Engineer: The target is a DUF2795 domain-containing protein from Haloferax larsenii.

Target sequence: MKDAIKLSHLRAALQDISYPVERREAASAFDGVTVLMADGDADLGGLIRDCVTDEFADPMDLYYELHNAMPITALGEPGQSDGDA

Starting minibinder: SKYEIEEIAERIKELTDKLYDKGYIDKETRNEMLNLADETVKVAGSKVKAYKLLMELLQIAREVARAHGTKDPVIKEIGNEIMKAIDIVLGNQ

Here is the predicted structure of the unmutated complex.
């Protein structure tokens, strides 16, 4: 896994593992991958570990649960998520 | 861009009609999804508003996939288009 991804590239990154996948396995696969968000960075493995769902049937499941767990402040103001975060 | 969001919204509406025609969603759900797609285009200049509407669409697509599986590629395709729209909203600024 590489160091960092923008939030807008999350979908492509989540397709790099096999599904269905248990939450802990998915979290381990993305440990050390940083998600760049408007309010700062987060470890993708940590975000996945904090999800309520124990298993993800497909990439849409994981994508939804990650976004559903994110605070609206992670989206930030227009333009800041591209340059300043 | 707004133009990219408009194109994806059109595909979402086409796929929504296919879901309805195949019996995966009822008429009320079809109308709700079409309205959400149209509203997303109207508010595409607001990242937060567009994101919230697209997340409502994604929730419906996820529920359809849970109820019917993904054997029919139309169910998988609509989820992919909605996620593409979210990525564009989050990355296009």
């Amino acid at each position: 896994m590489k160091d960092a991804i923008k939030l807008s590239h999350l979908r492509a990154a989540l397709q790099d593992i096999s599904y269905p996948v248990e939450r802990r396995e998915a979290a381990s696969a993305f440990d050390g991958v940083t998600v760049l968000m408007a309010d700062g960075d987060a470890d993708l493995g940590g975000l996945i570990r904090d999800c309520v769902t124990d298993e993800f049937a497909d990439p849409m499941d994981l994508y939804y649960e990650l976004h559903n767990a994110m605070p609206i402040t992670a989206l930030g103001e227009p333009g800041q998520s591209d340059g300043d975060a | 861009s707004k133009y990219e969001i408009e194109e994806i919204a059109e595909r979402i509406k086409e796929l929504t009609d296919k879901l309805y025609d195949k019996g995966y969603i009822d008429k009320e759900t079809r109308n709700e999804m079409l309205n959400l797609a149209d509203e997303t285009v109207k508010v595409a200049g607001s990242k937060v508003k567009a994101y919230k509407l697209l997340m409502e669409l994604l929730q419906i697509a996820r529920e359809v996939a849970r109820a019917h599986g993904t054997k029919d590629p139309v169910i998988k395709e609509i989820g992919n288009e909605i996620m593409k729209a979210i990525d564009i909203v989050l990355g296009n600024q």

Analyst: All the structures and binding effects here are computed predictions, not measurements.

Engineer: The first design mutates the binder with Ile86Arg and Asp87Asn, both in helix 4. Ile86 rests on target Tyr63, while Asp87 hydrogen-bonds to that tyrosine, forms a salt bridge with target Arg11 and touches target Ser8. What happens?

Analyst: Predicted binding is far weaker, so the starting sequence remains the baseline. No reliable bound arrangement emerges. A bulky positive charge beside target Tyr63 and the loss of the negative partner for target Arg11 could both be responsible.

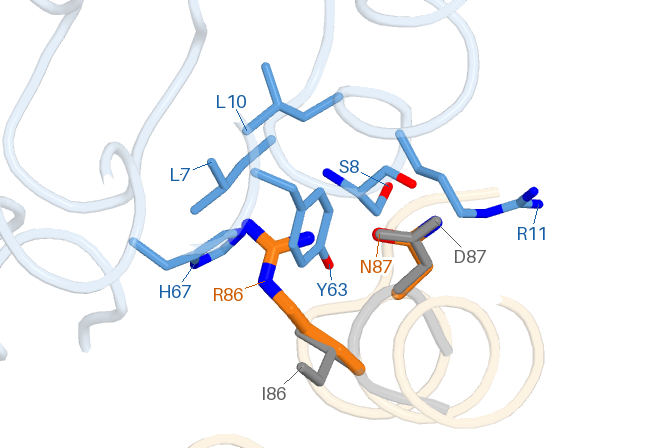
Ile86Arg and Asp87Asn laid onto the earlier pose near target Ser8, Arg11 and Tyr63, with old side chains gray, new ones orange and target residues blue. Only one of the repeated predictions is pictured each time, with dashes for its possible hydrogen bonds; the description keeps to bonds found in a majority of the models.

Engineer: What about Arg62His with Leu90Met? In helix 3, Arg62 forms salt bridges with target Asp61 and Glu65 and lies against Tyr64. In helix 4, Leu90 touches target Leu7, Ser8 and Leu75.

Analyst: Predicted binding is about the same, and the baseline stays. The histidine hydrogen-bonds to target Asp61 and still meets Tyr64, the methionine keeps target Leu7 and Leu75, and binder Lys84 settles against target Arg11. These contacts may offset the lost salt bridges.

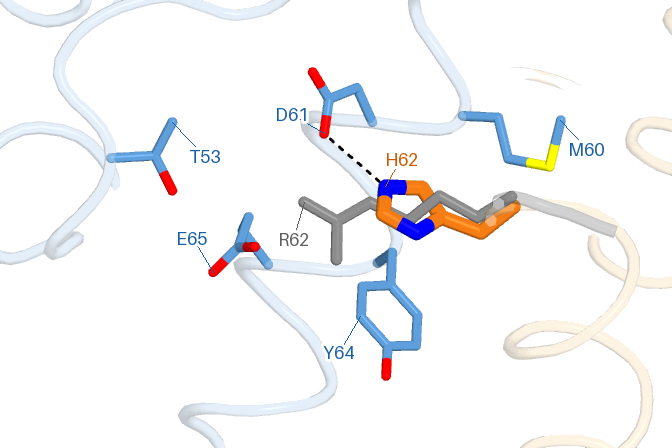
Arg62His beside target Asp61, Tyr64 and Glu65.

Engineer: How do Lys47His and Lys84Arg fare? Lys47, in helix 3, grazes target Leu75, Glu77 and Pro78, and Lys84, in helix 4, only just reaches target Arg11.

Analyst: They leave predicted binding essentially unchanged, so neither is kept. The histidine has no lasting contact, while the arginine lies against target Arg11. Neither lysine seems to contribute much.

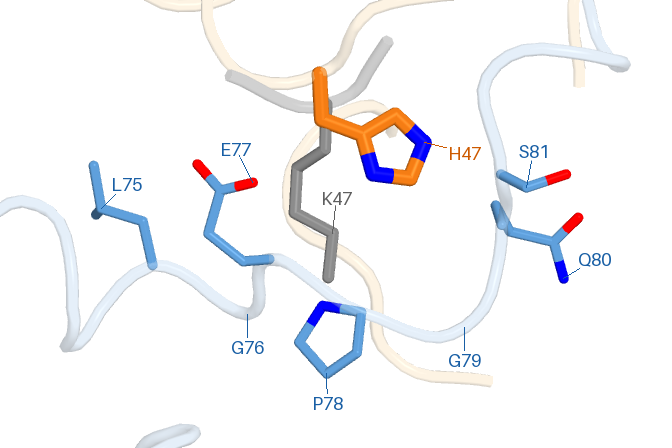
Lys47His near target Leu75, Glu77 and Pro78.

Engineer: Next come Tyr51Val and Met55Tyr in helix 3. Tyr51 hydrogen-bonds to the backbone and side chain of target His67 and leans on His67, Ile72 and Leu75. Met55 sits against target Tyr64 and His67.

Analyst: Predicted binding is weaker, and the baseline holds. The new tyrosine hydrogen-bonds to target His67 and touches Leu75, and binder Gln59 gains a hydrogen bond to target Tyr64. The valine, however, only brushes target Leu75. It is probably too short, and its side chain cannot bond to the target's backbone.

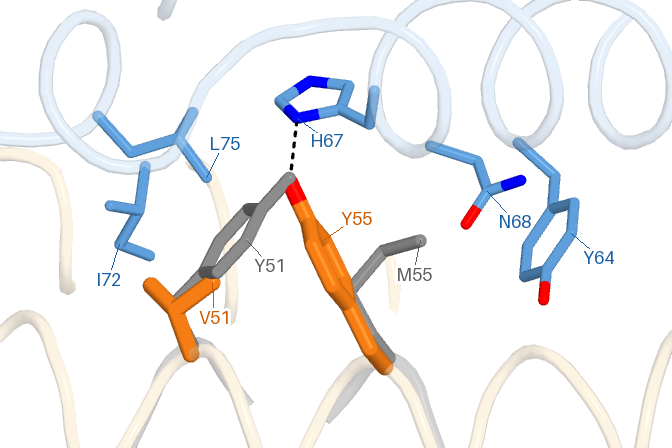
Tyr51Val and Met55Tyr with target Tyr64, His67, Ile72 and Leu75.

Engineer: And Gln59Glu with Lys84Arg? Gln59, in helix 3, rests on target Tyr64, and Lys84 has that faint contact with target Arg11.

Analyst: There is no real change in predicted binding, and both are left behind. The glutamate still rests on target Tyr64, and the arginine only grazes target Arg11. Glutamate's resemblance in shape to glutamine may be enough here.

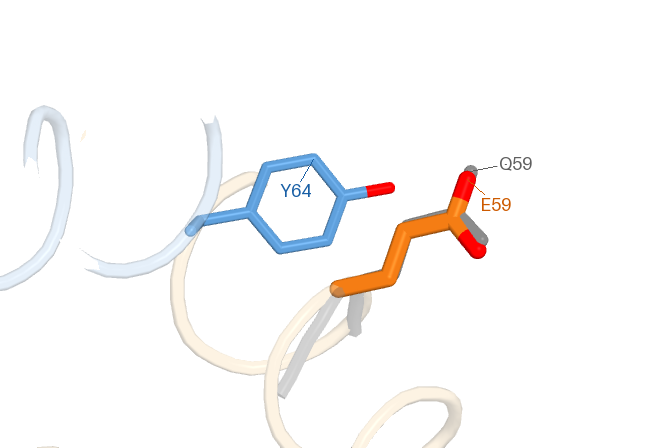
Gln59Glu beside target Tyr64.

Engineer: Another design pairs Leu58Glu with Gln93Arg. Leu58, in helix 3, nestles among target Met60, Tyr63 and Tyr64. Gln93, at the binder's tail, has no regular partner on the target.

Analyst: Predicted binding becomes much weaker, so the design is dropped. There is no dependable pose to inspect, but burying a charge in that hydrophobic patch is a likelier cause than altering the tail.

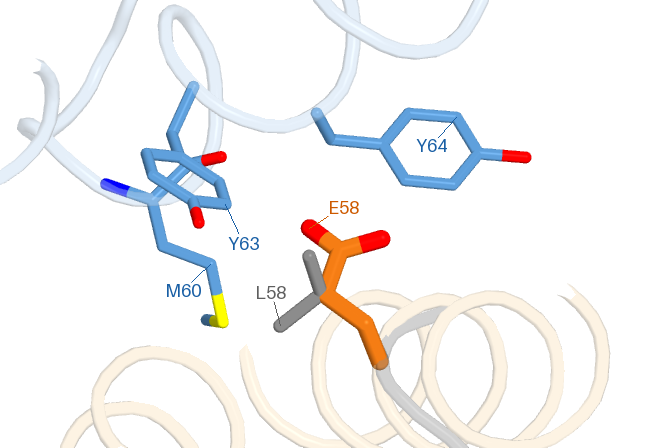
Leu58Glu laid onto the earlier pose, with target Met60, Tyr63 and Tyr64.

Engineer: What if that same patch meets Leu58Trp, together with Gly91Thr? Gly91, in helix 4, lightly touches target Ser8.

Analyst: Far weaker binding is predicted, and the baseline stands. Again the complex has no trustworthy arrangement. Tryptophan is hydrophobic but may be too large for the space, though the threonine could also interfere.

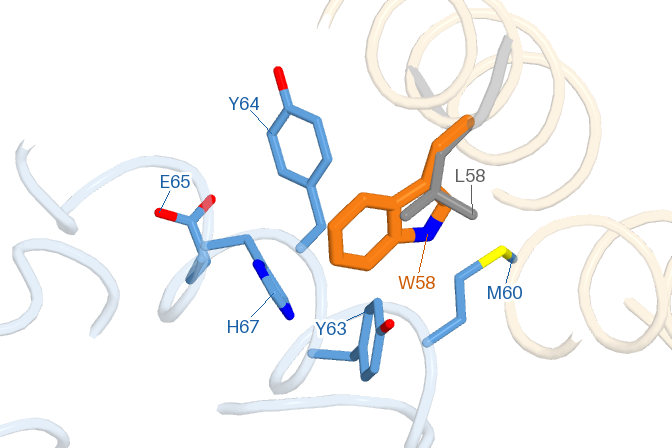
Leu58Trp laid onto the earlier pose, with target Met60, Tyr63 and Tyr64.

Engineer: Then Lys84Leu and Gly91Ala, where the old residues only skim target Arg11 and Ser8, respectively?

Analyst: Predicted binding is stronger, and this design becomes the baseline. Both contacts remain faint, so they don't explain the gain. Alanine may steady helix 4 better than glycine, and leucine removes a positive charge near target Arg11, but the two effects can't be separated.

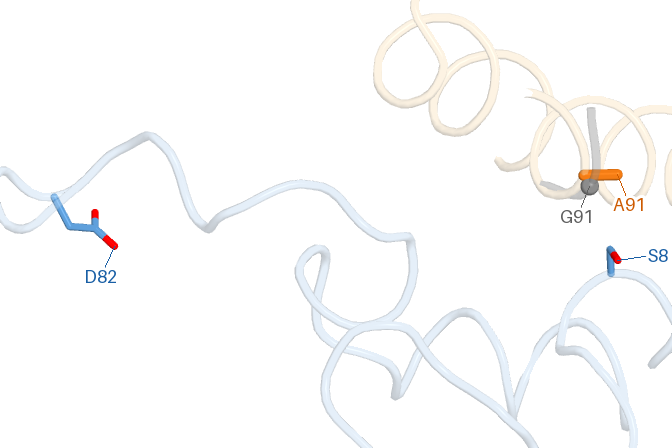
Gly91Ala near target Ser8 and Asp82.

Engineer: On that baseline come Asp26Ser and Tyr51Lys. Asp26 lies in a loop without stable target contact. Tyr51 hydrogen-bonds to the backbone and side chain of target His67 and lies against His67 and Leu75.

Analyst: The pair gives stronger predicted binding, and both mutations are carried forward. Lysine preserves those contacts, plausibly because it too offers a long stem with a hydrogen-bond donor at the tip. Binder Met55 now reaches target Asn68 and binder Arg62 reaches target Met60, while binder Lys47 loses target Leu75. The serine may share the credit.

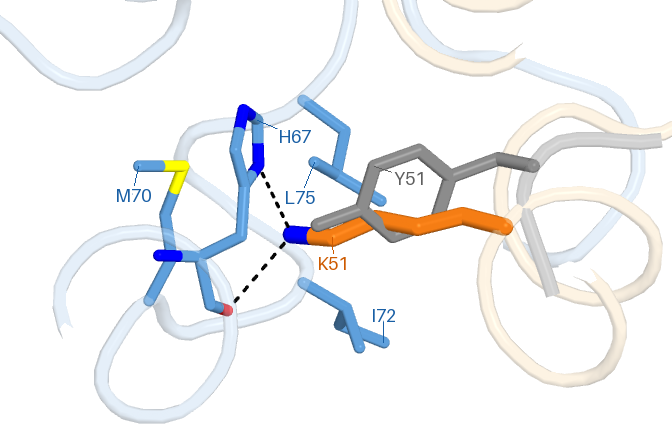
Tyr51Lys with target His67, Ile72 and Leu75.

Engineer: What do Asp17Asn and Tyr20Leu do? Both sit in helix 1, where neither old residue consistently meets the target.

Analyst: Predicted binding stays level, and the baseline is unchanged. The new residues don't engage the target either, which probably explains it.

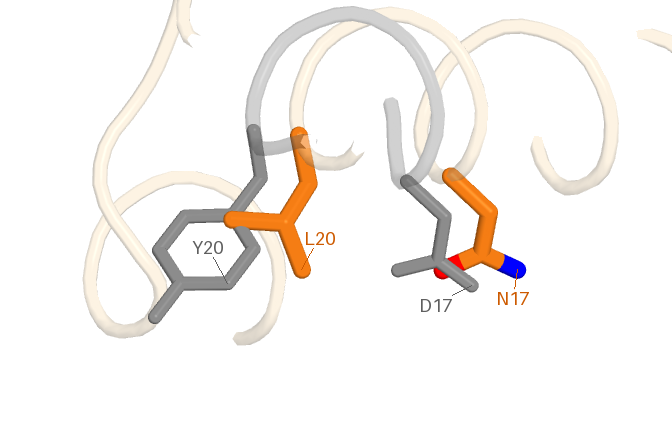
Asp17Asn and Tyr20Leu, with no target residue close enough to draw.

Engineer: Consider Met55Arg with Gln59His. Met55 now lies across target Tyr64, His67 and Asn68, and Gln59 rests on target Tyr64.

Analyst: This design is predicted to bind far more weakly and is set aside. Both new side chains make only glancing contacts. Binder Lys51 also loses its bond to the backbone of target His67, and binder Arg62 loses target Met60. Together, the mutations seem to loosen the fit around target Tyr64, perhaps because a charge replaces nonpolar packing.

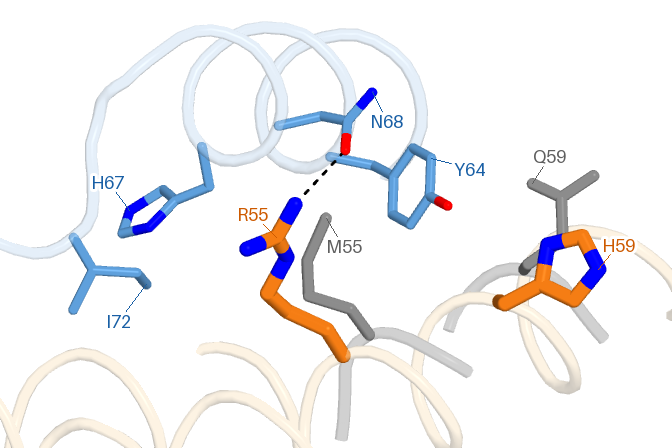
Met55Arg and Gln59His with target Tyr64, His67, Asn68 and Ile72.

Engineer: How about Arg62Leu and Asn92Phe? Arg62 touches target Met60 and Tyr64 and pairs with the charges of Asp61 and Glu65. Asn92, in the binder's tail, brushes target Glu77.

Analyst: Predicted binding comes out weaker, so neither is adopted. The leucine sits against target Met60, Asp61 and Tyr64, the phenylalanine finds no lasting partner, and binder Lys47 regains target Leu75. The target's acidic pair probably prefers a polar neighbor, which histidine still supplies and leucine does not.

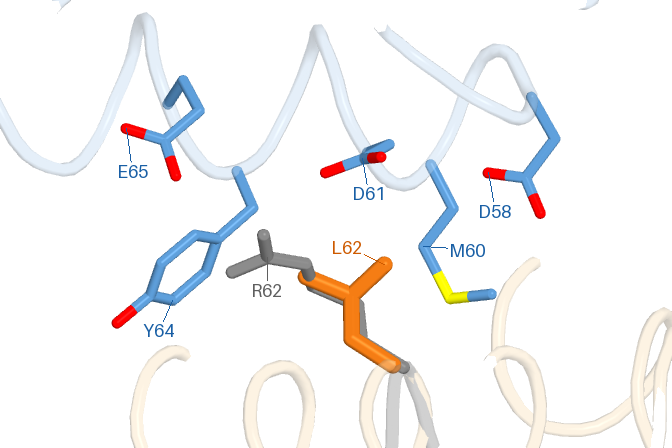
Arg62Leu among target Met60, Asp61, Tyr64 and Glu65.

Engineer: Now Arg62His replaces that same salt-bridging arginine, this time with Ile86Leu. Ile86 rests on target Tyr63.

Analyst: Predicted binding is much weaker, and the baseline remains. The histidine hydrogen-bonds to target Asp61 and touches Tyr64, and the leucine still meets target Tyr63. However, binder Lys51 loses a hydrogen bond to target His67, and binder Asp87 no longer presses against target Tyr63. Since Arg62His is tolerated alongside Leu90Met, suspicion falls on leucine's different branching, although that comparison involves an older baseline.

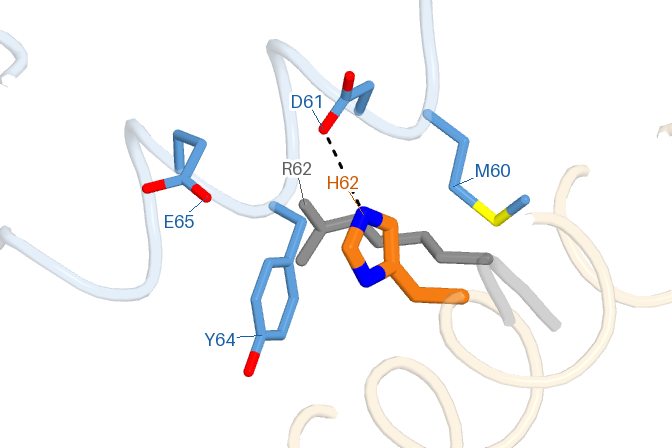
Arg62His with target Met60, Asp61, Tyr64 and Glu65.

Engineer: What follows from Met83Tyr and Ile86Ala? Met83, in helix 4, touches target Arg11, Met60 and Tyr63, and its backbone hydrogen-bonds to that tyrosine. Ile86 leans on the same ring.

Analyst: The result is far weaker predicted binding, and both are discarded. The binder adopts a different pose, with the new tyrosine against target Leu7, His67 and Leu75 and the alanine against target Leu75. Enlarging one side chain while shrinking the other likely spoils the surface that fits target Tyr63.

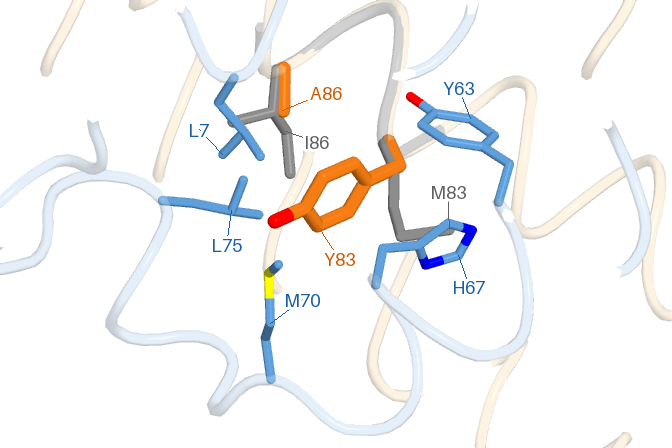
Met83Tyr and Ile86Ala, with the old binder laid onto the new pose near target Leu7, Tyr63, His67 and Leu75.

Engineer: And Leu58Val with Asn80Arg? Leu58 sits among target Met60, Tyr63 and Tyr64, while Asn80, in helix 4, skims target Arg11 and Gln15.

Analyst: Predicted binding weakens sharply, leaving the baseline in place. No convincing complex forms in the prediction. Valine may be too short for the patch and is less suited to a helix, while the arginine could repel target Arg11.

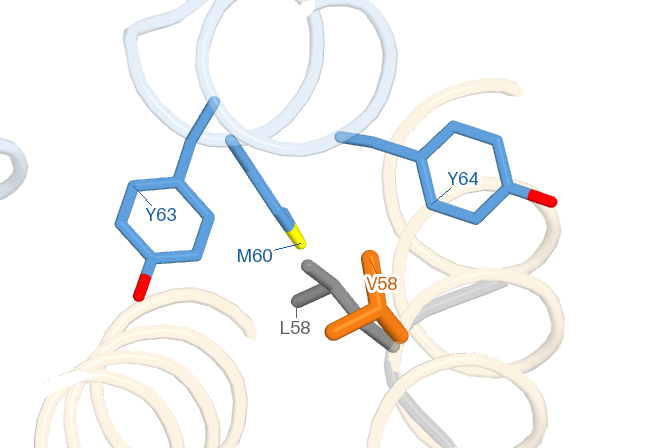
Leu58Val laid onto the earlier pose, with target Met60, Tyr63 and Tyr64.

Engineer: What about Leu58Met with Glu81Asn? Leu58 has those same partners, and Glu81, in helix 4, makes no persistent target contact.

Analyst: Stronger binding is predicted, making this the new baseline. Methionine keeps target Met60, Tyr63 and Tyr64, while binder Ala61, Thr70 and Leu84 gain contacts with target Met60, Asp58 and Arg11, respectively. Its flexible, nonpolar chain may let the surfaces settle together, though a contribution from Glu81Asn can't be excluded.

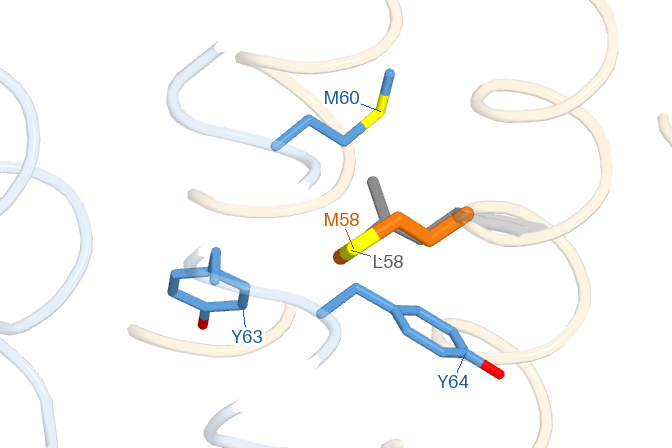
Leu58Met among target Met60, Tyr63 and Tyr64.

Engineer: Which design is best overall?

Analyst: That one, which carries Asp26Ser, Tyr51Lys, Leu58Met, Glu81Asn, Lys84Leu and Gly91Ala. Its predicted binding is far stronger than the starting design's, and its interface is modelled with confidence.

Final sequence: SKYEIEEIAERIKELTDKLYDKGYISKETRNEMLNLADETVKVAGSKVKAKKLLMELMQIAREVARAHGTKDPVIKEIGNNIMLAIDIVLANQ

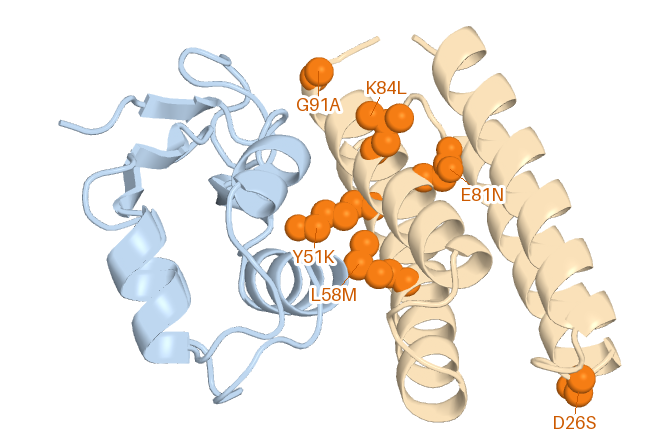
The whole final complex, with the target pale blue, the binder pale orange and side chains that differ from the start as orange spheres.

Engineer: So what does this target want from a binder?

Analyst: The predictions favor close packing by binder helices 3 and 4 around target Met60, Tyr63, Tyr64 and His67. On the binder, that means methionine or leucine at 58, methionines at 55 and 83, and isoleucine at 86, with leucine or methionine at 90 covering target Leu7 and Leu75. Around this core, they favor a long hydrogen-bond donor at 51 for target His67, arginine at 62 for target Asp61 and Glu65, and aspartate at 87 for target Arg11 and Tyr63. At the edge, binder Leu84 and Ala91 are favored as a pair.

They argue against charge at binder positions 55, 58 and 86, a much larger or smaller residue at 58, reshaping 83 and 86, a short side chain at 51, and a purely nonpolar one at 62. Because the mutations come in pairs, each of these preferences remains an inference.